Researcher: One lysine stands out on this surface: it sits in a loop beside a greasy patch, offering a positive charge to whatever docks there. The target is RelE, a bacterial addiction module toxin, and the binder is a nanobody. Here are the two chains, each numbered sequentially from its first residue.
Target, RelE: MRVISRKILRDFYSIPKYSDSKIPIEVWFKETSKAFWKSPSDIKEKYRNASFLKDNRIIFNIHGNKYRLIVKIHYNLQTVFIRFIGTHEQYDKIDAEVI
Starting nanobody: EVQLQASGGGLVQAGGSLRLSCAASGRTFSIYAMAWFRQAPGKEREFVTAISGTKGSTSYTDSVKGRFTISRDNAKNTVYLEMNSLKPEDTAVYYCATPHIPLDPDDFNAGYAAYWGQGTQVTVSS

This is the structural model for those sequences.
């Protein structure tokens, strides 16, 4: 799938206090870029701990429970839009359904 | 889409004061840092100050410490820059900026800015 935008991910893990997110984020990015996900079921098979919201939004756990990654997926376009990357604490301050 | 609108610039005598505003729209404002940058003629854009999204922590470049105060009103999605004891060296176009990611004010440099306001001119006469 096409991931938009890798810059958001690189900016995040380039901050020194978030540098332990680099390898887990790059693993997720490589896997997602090569994936052909047709439905939520395809994603759940690979990412059992992901949360599925309305409007094709998905919350991934990155590096255990330390980081949250929110995406919006357009299955017909095979495109994944990055909506949010942050710590669990930062995630608690946003509305995942609208960000 | 994120939009930033900077205002409040003008002409002022040295020793005077100005208050800049930056209104943000298009996303949840409260978790993202906001920063002011400035660019004098013939110079590169430089960091002035930033404020955190959640804790009110701030960062200032040394040349403005004690003279400038950044604040935010999350209910209005607006950041303010109170500029006191203005000097001719403060003459610049002032830009507000915000990142795509949550970050602390001390980490905020121009490379992390994802959205920029159009800028507001501040001119300090001697």
């Amino acid at each position: 799938m096409r991931v938009i935008s890798r810059k958001i991910l690189r900016d995040f893990y380039s901050i020194p206090k978030y540098s332990d997110s680099k390898i887990p984020i790059e693993v997720w990015f490589k896997e997602t870029s090569k994936a052909f996900w047709k439905s939520p079921s395809d994603i759940k098979e690979k990412y059992r701990n992901a949360s599925f919201l309305k409007d094709n939004r998905i919350i991934f756990n990155i590096h255990g429970n330390k980081y949250r990654l929110i995406v919006k997926i357009h299955y017909n376009l095979q495109t994944v839009f990055i909506r949010f990357i942050g710590t669990h604490e930062q995630y608690d301050k946003i509305d995942a359904e609208v960000i | 889409e994120v939009q930033l609108q900077a205002s409040g610039g003008g002409l002022v005598q040295a020793g005077g004061s100005l208050r800049l505003s930056c209104a943000a729209s298009g996303r949840t404002f409260s978790i993202y840092a906001m920063a002011w940058f400035r660019q004098a003629p013939g110079k590169e854009r430089e960091f002035v100050t930033a404020i955190s999204g959640t804790k009110g922590s701030t960062s200032y470049t040394d040349s403005v410490k004690g003279r400038f105060t950044i604040s935010r009103d999350n209910a209005k999605n607006t950041v303010y820059l109170e500029m006191n004891s203005l000097k001719p060296e403060d003459t610049a176009v002032y830009y507000c900026a915000t990142p795509h990611i949550p970050l602390d004010p001390d980490d905020f440099n121009a490379g992390y800015a994802a959205y920029w306001g159009q800028g507001t001119q501040v001119t300090v006469s001697s």
Which lysine is it, and what meets it?

Modeller: It is target Lys17, and binder Asp104, in CDR3, forms a salt bridge with it. Around that pair, CDR3 does most of the work. Binder Ile101 packs against target Ile8, Asp11, Phe12 and Ile15; Leu103 touches Ile15; Tyr112 covers Asp11 and Ile15; His100 rests on Ile8, and Pro102 on Gln90. From CDR1, Ile31 reaches Phe84, Lys93 and Ile94, while Thr54 in CDR2 also meets Lys93. The structures are computed models, and whether each change helps or hurts binding is likewise a computed prediction, with no measurement behind it.

Researcher: Round 1 combines P102Y/D104M/G111Y. How does it compare with the parent sequence?

Modeller: It is disfavored by the calculation, by a clear margin, so the parent sequence stays. Pro102 sits on target Gln90, Asp104 pairs with Lys17, and Gly111 only grazes Lys7 and Asp11. The variant has no reliable modelled pose, so its new contacts are unknown. A plausible reason for the drop is that methionine has no charge to offer Lys17.

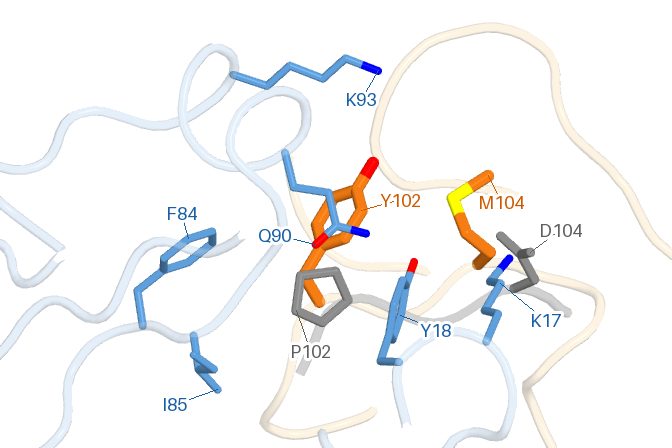
P102Y and D104M near target Lys17, Phe84, Gln90 and Lys93, with the old side chains gray, the new ones orange and the target's residues blue. Each close-up shows one of several predicted models, with close polar atoms joined by dashes; only those that persist from model to model count as bonds in the text.

Researcher: Round 2 is I31F/L103W, one mutation in CDR1 and one in CDR3. What happens?

Modeller: The pair is predicted to weaken binding strongly, and the parent sequence is kept. Ile31 packs on target Phe84, Lys93 and Ile94, and Leu103 on Ile15. No dependable pose emerges for the variant. Both replacements are bulkier and aromatic, so crowding may contribute, but the two effects cannot be separated.

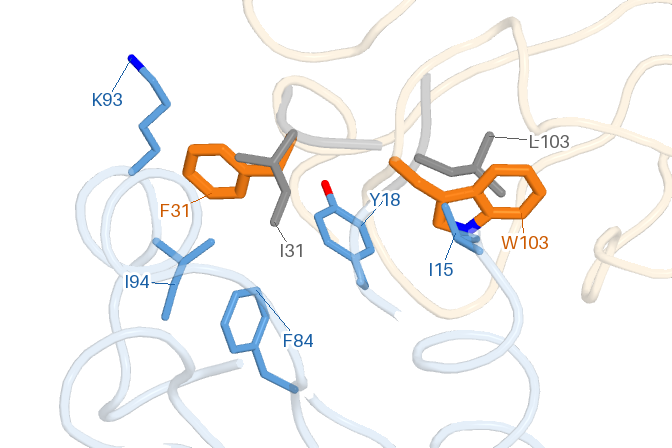
I31F and L103W, laid onto the earlier design's pose, near target Ile15, Phe84, Lys93 and Ile94.

Researcher: Round 3 tries P102A/G111D. Does a smaller residue at 102 with an acid at 111 change much?

Modeller: It scores clearly below the parent sequence, which remains the reference. Yet Ala102 still touches target Gln90, and Asp111 still brushes Lys7, though no longer Asp11. Binder Asp107 even gains packing on Ile15 and a salt bridge with Lys17. The contacts don't explain the loss.

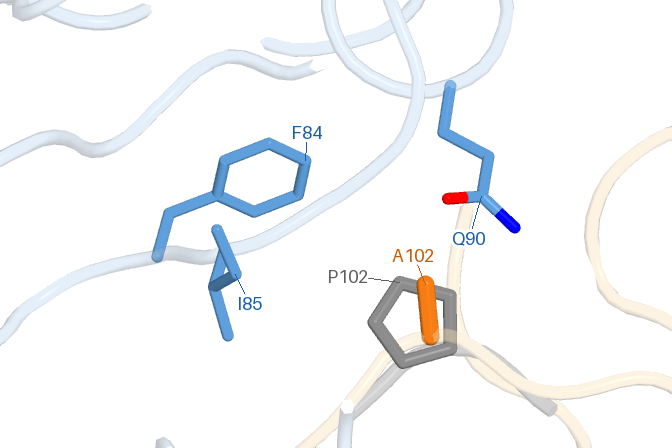
P102A beside target Phe84, Ile85 and Gln90.

Researcher: Round 4 is H100M/I101F, two neighbors in CDR3.

Modeller: This one is predicted to destabilize the complex, plainly though not drastically, and is not carried forward. In the parent sequence His100 packs on target Ile8, and Ile101 nestles among Ile8, Asp11, Phe12 and Ile15. The model gives no trustworthy placement for either new side chain. Phenylalanine is larger than isoleucine, and may not fit among those four residues.

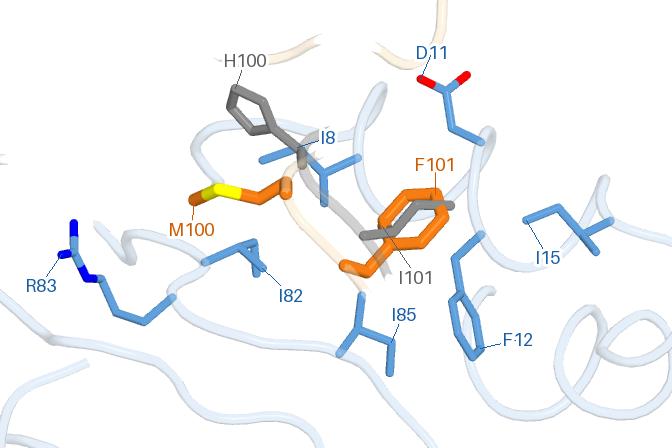
H100M and I101F near target Ile8, Asp11, Phe12 and Ile15.

Researcher: Round 5 pairs I31K with Y112N. Both new residues are polar; how do they fare?

Modeller: Far below the parent sequence, which stands. Ile31 has been packing on target Phe84, Lys93 and Ile94, and Tyr112 on Asp11 and Ile15. The variant's own contacts can't be read with confidence. One likely problem is charge: a lysine at 31 would bring a second positive group toward target Lys93.

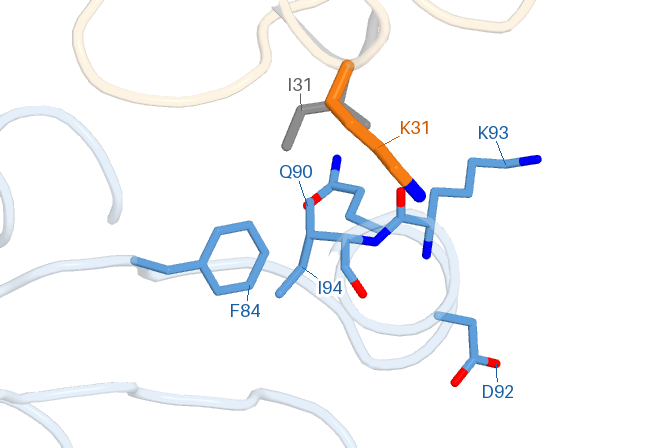
I31K, laid onto the earlier design's pose, near target Phe84, Lys93 and Ile94.

Researcher: Round 6 brings I101F/P102Y, so two aromatics side by side.

Modeller: The calculation disfavors them clearly, and the parent sequence is unchanged. What is at stake is Ile101's packing on target Ile8, Asp11, Phe12 and Ile15, plus Pro102's contact with Gln90. The modelled pose is too uncertain to show what replaces them. Added bulk is again a reasonable suspicion, shared between both positions.

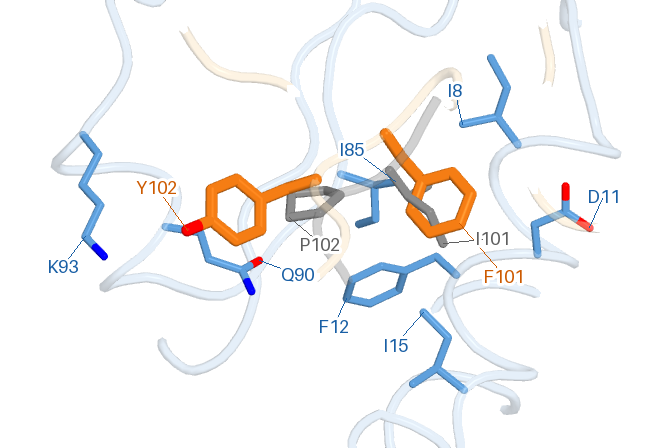
I101F and P102Y near target Ile8, Phe12, Ile15 and Gln90.

Researcher: Round 7 keeps I101F but joins it to D104S. What does that do?

Modeller: It is predicted to weaken binding by a large margin, so it is set aside. Besides disturbing Ile101's hydrophobic contacts, this mutation set replaces the Asp104 that pairs with target Lys17. Serine is polar but uncharged, so it cannot form that salt bridge, which may be part of the cost. The new arrangement itself is not resolved.

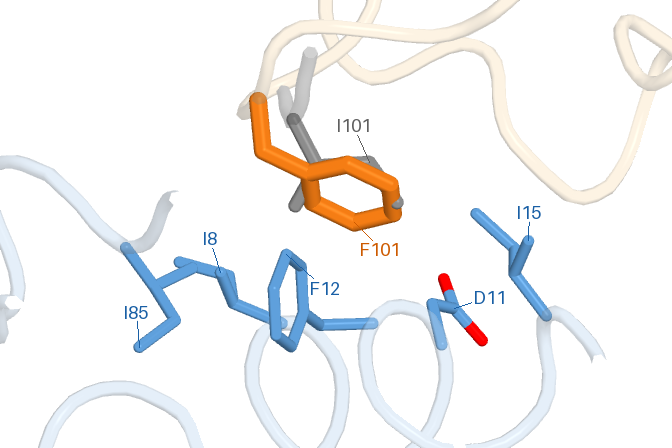
I101F near target Ile8, Asp11, Phe12 and Ile15.

Researcher: In round 8, P102R/L103M puts a positive charge next to a flexible hydrophobic residue.

Modeller: The complex is predicted to be strongly destabilized, and the parent sequence holds. Pro102 packs on target Gln90 and Leu103 on Ile15; neither replacement has a convincing modelled position. Arginine at 102 may be unwelcome because target Lys93, also positive, is close to Gln90 on the same helix. L103M could contribute too.

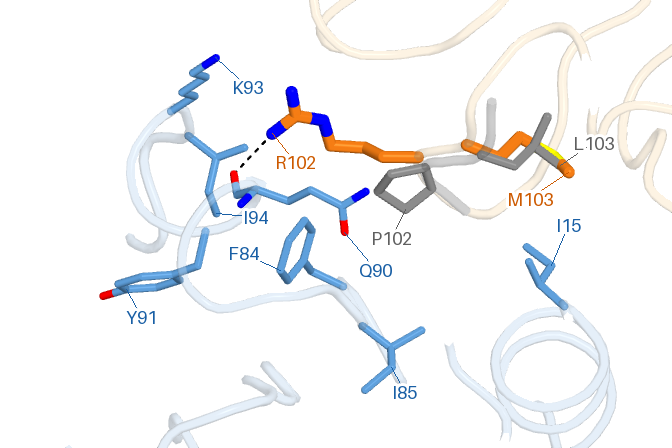
P102R and L103M near target Ile15, Phe84, Gln90 and Lys93.

Researcher: Round 9 has three mutations: I31L/G53S/I101G.

Modeller: Together they score far below the parent sequence and are dropped. Gly53 has no steady target contact to begin with, whereas Ile31 packs on target Phe84, Lys93 and Ile94, and Ile101 on Ile8, Asp11, Phe12 and Ile15. The pose is unreliable, but glycine has no side chain to fill Ile101's place, which probably hurts.

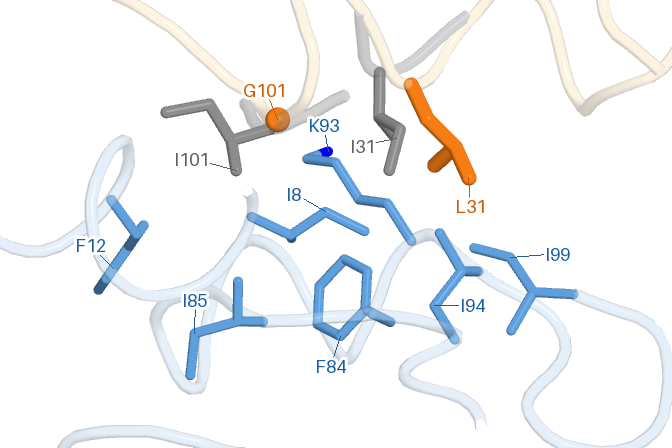
I31L and I101G, laid onto the earlier design's pose, near target Ile8, Phe12, Phe84 and Ile94.

Researcher: Round 10 is Y32L/D104G. Tyr32 hasn't come up yet; where is it?

Modeller: In CDR1, lightly touching target Phe84 and Ile99. The double mutation is strongly disfavored by the calculation, leaving the parent sequence in place. Asp104's salt bridge with target Lys17 is the larger contact at risk, and glycine cannot supply a charge to rebuild it. With no firm pose, Y32L's share stays unknown.

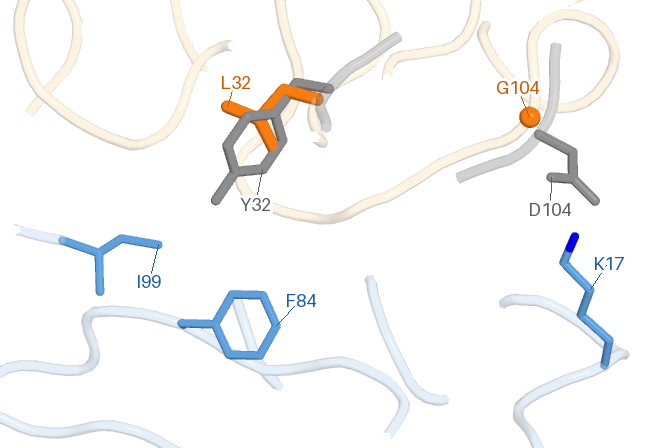
Y32L and D104G near target Lys17, Phe84 and Ile99.

Researcher: Round 11 joins Y32V to P102E. Does an acid at 102 behave differently?

Modeller: The pair still falls clearly below the parent sequence and goes no further. This time the contacts are visible. Glu102 keeps touching target Gln90, but Val32 has no steady contact. Ile31 gains Ile99 and loses Lys93, and Thr54's backbone gains a hydrogen bond to Lys93. Meanwhile Ile101 lets go of Ile8, and Leu103 of Ile15. That lost hydrophobic packing may outweigh the gains.

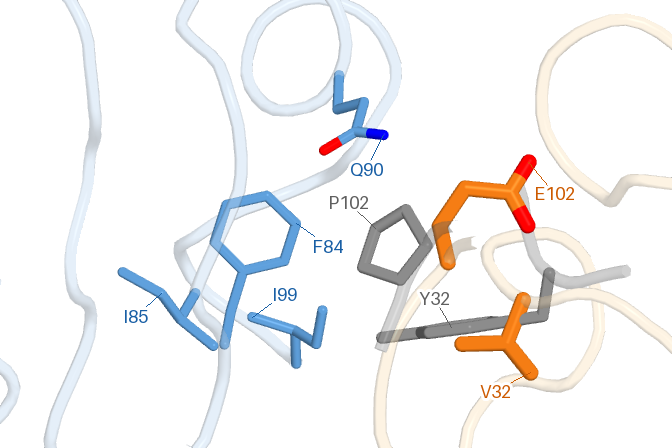
Y32V and P102E near target Phe84, Gln90 and Ile99.

Researcher: Round 12 is P102M/Y112F. What does the prediction say?

Modeller: It is predicted to strengthen binding clearly, and it becomes the new parent sequence. Met102 still packs on target Gln90, and Phe112 still covers Asp11 and Ile15. Ile31 loses its contacts with Phe84 and Lys93, so the contact changes alone don't account for the gain. Perhaps two nonpolar side chains simply suit this greasy surface; which one matters more is not isolated.

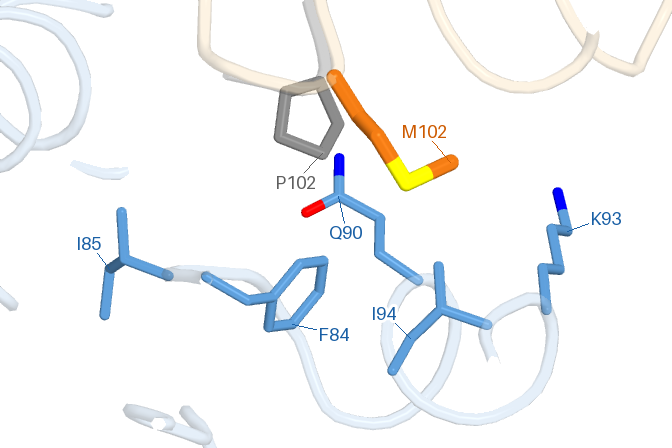
P102M near target Phe84, Gln90, Lys93 and Ile94.

Researcher: Round 13 builds on that with H100R/N109T/F112I.

Modeller: The combination scores clearly above its parent sequence and is carried forward in turn. Arg100 now packs on target Lys7 and Ile8 and forms a salt bridge with Asp11, despite lying near the like charge of Lys7. Ile112 keeps Phe112's contacts with Asp11 and Ile15, while residue 109 has no steady contact before or after. Elsewhere, binder Lys55 gains a salt bridge with Glu89, and Met102 gains packing on Lys93 and a backbone hydrogen bond to Gln90. Gly111's backbone loses one to Lys7. The new charge pairing with Asp11 is a plausible contributor, not a proven cause.

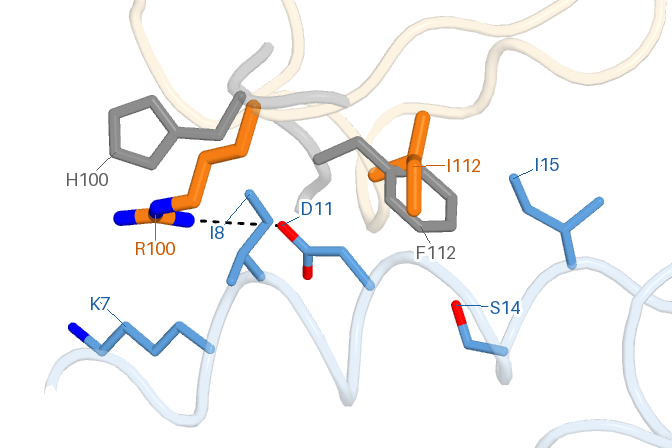
H100R and F112I near target Lys7, Ile8, Asp11 and Ile15.

Researcher: Round 14 tests T54S/M102P, returning proline to 102.

Modeller: It is predicted to weaken binding strongly, so methionine and threonine stay. Pro102 still packs on target Phe84 and Gln90 but loses Lys93 and the backbone hydrogen bond to Gln90. Ser54 only skims Lys93, where Thr54 packs properly. Both new side chains are smaller, which fits the thinner contact with that lysine.

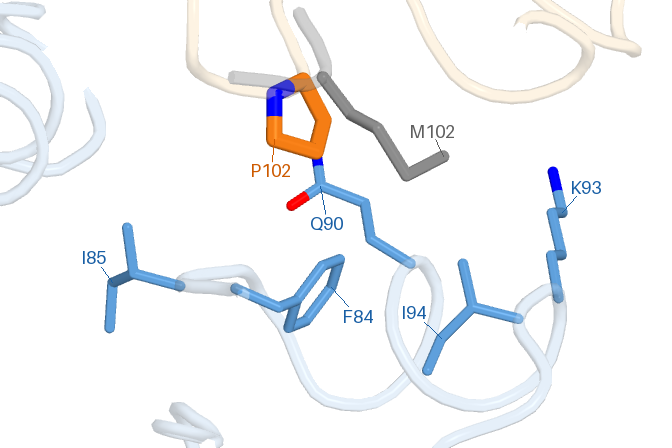
M102P near target Phe84, Gln90, Lys93 and Ile94.

Researcher: Round 15 repeats those two and adds P99T: T54S/P99T/M102P.

Modeller: Still disfavored, clearly but less severely than round 14, and the parent sequence is retained. The losses at 54 and 102 are the same. Residue 99 makes no steady contact either way. Arg100's side chain gains a hydrogen bond to the backbone of target Ile82, but its packing on Lys7 and the nearby like charge both go, as does the salt bridge between Lys55 and Glu89. P99T seems to soften the penalty in this setting; the contacts don't clearly show why, and it is never tried alone.

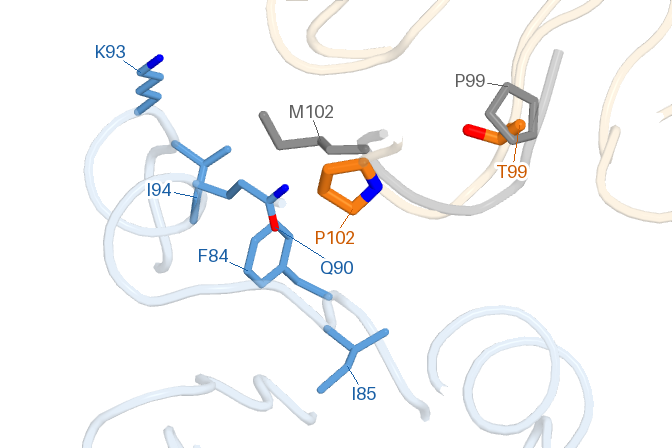
P99T and M102P near target Phe84, Gln90, Lys93 and Ile94.

Researcher: Round 16 is I101N/L103Y/D107V, all in CDR3.

Modeller: The set lands far below the parent sequence and is rejected. It touches three contacting residues: Ile101 in its hydrophobic setting, Leu103 on target Ile15, and Asp107, which packs on Ile15 and forms a salt bridge with Lys17. No credible pose shows the replacements. Valine cannot carry Asp107's charge, a likely but unseparated part of the loss.

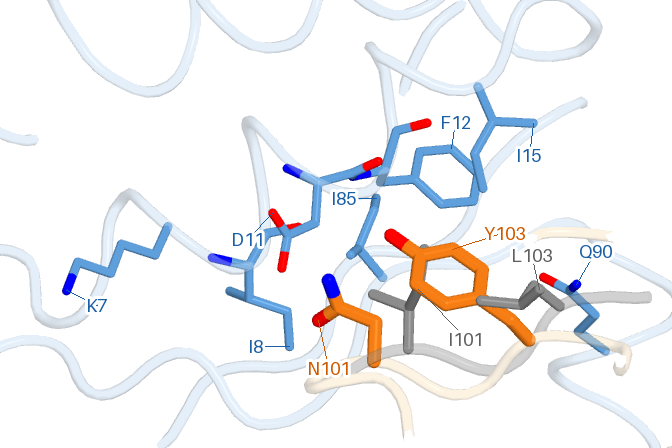
I101N and L103Y, laid onto the earlier design's pose, near target Ile8, Phe12, Ile15 and Gln90.

Researcher: And round 17, I101P/D104W/I112E?

Modeller: Strong destabilization is predicted, so the parent sequence survives. Ile101 and Ile112 supply hydrophobic packing, and Asp104 pairs with target Lys17. The model can't place the new residues reliably. Glutamate at 112 would put a negative charge where Ile112 touches the equally negative Asp11, a probable source of trouble alongside the other two mutations.

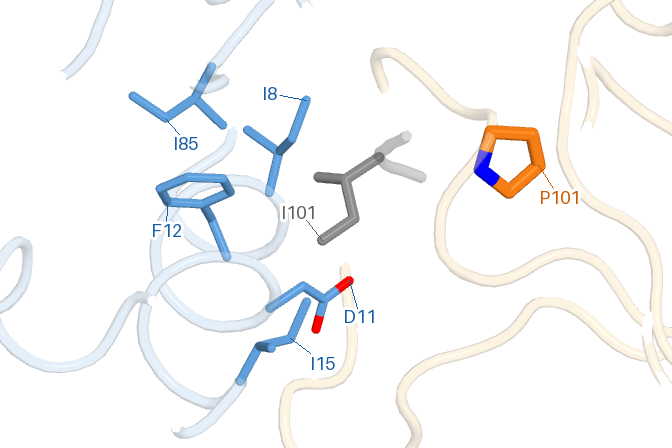
I101P, laid onto the earlier design's pose, near target Ile8, Asp11, Phe12 and Ile15.

Researcher: That was the last round. Which sequence comes out on top?

Modeller: The one from round 13, carrying H100R/P102M/N109T/Y112I relative to the start. It is predicted to bind far better than the starting nanobody, though its modelled interface is only moderately confident.
Final nanobody: EVQLQASGGGLVQAGGSLRLSCAASGRTFSIYAMAWFRQAPGKEREFVTAISGTKGSTSYTDSVKGRFTISRDNAKNTVYLEMNSLKPEDTAVYYCATPRIMLDPDDFTAGIAAYWGQGTQVTVSS

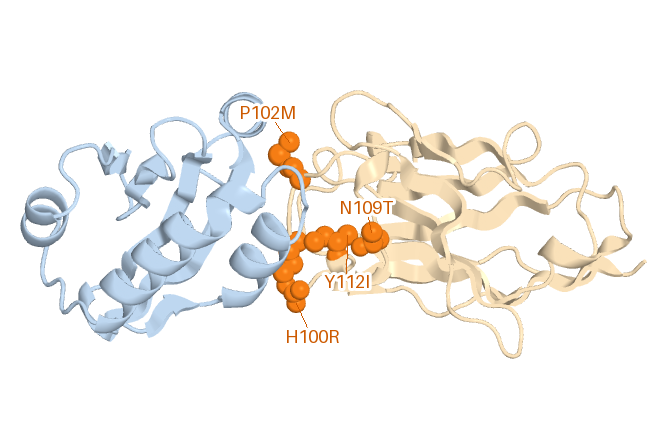
The whole final complex, with the target pale blue, the binder pale orange and the side chains that differ from the start as orange spheres.

Researcher: So what does this target want from a binder?

Modeller: The predictions favor a CDR3 with a hydrophobic core flanked by well-placed charges. At 101, keep isoleucine against target Ile8, Asp11, Phe12 and Ile15: phenylalanine, glycine, asparagine and proline all appear in losing sets. Leucine at 103 likewise outlasts tryptophan, methionine and tyrosine. At 112, a nonpolar side chain suits Asp11 and Ile15; the sets with asparagine or glutamate fare badly.

Charge should answer charge. An acid at 104 faces target Lys17, and every set that removes it loses. Asp107 offers that lysine a second partner, and Arg100 can pair with Asp11. At 102, methionine is the best choice seen, reaching Phe84, Gln90 and Lys93; tyrosine, alanine, arginine, glutamate and a return to proline all sit in disfavored sets.

Around the edge, threonine at 54 looks better than serine against Lys93, and Lys55 can pair with Glu89. Isoleucine at 31 and tyrosine at 32 are also safer left alone, though Ile31 has no listed contact in the final model. Avoid extra positive charge near Lys93, negative charge at 112, and bulk or polarity at 101. Nearly all these mutations were tried in combination, so each lesson about a single position remains a cautious inference.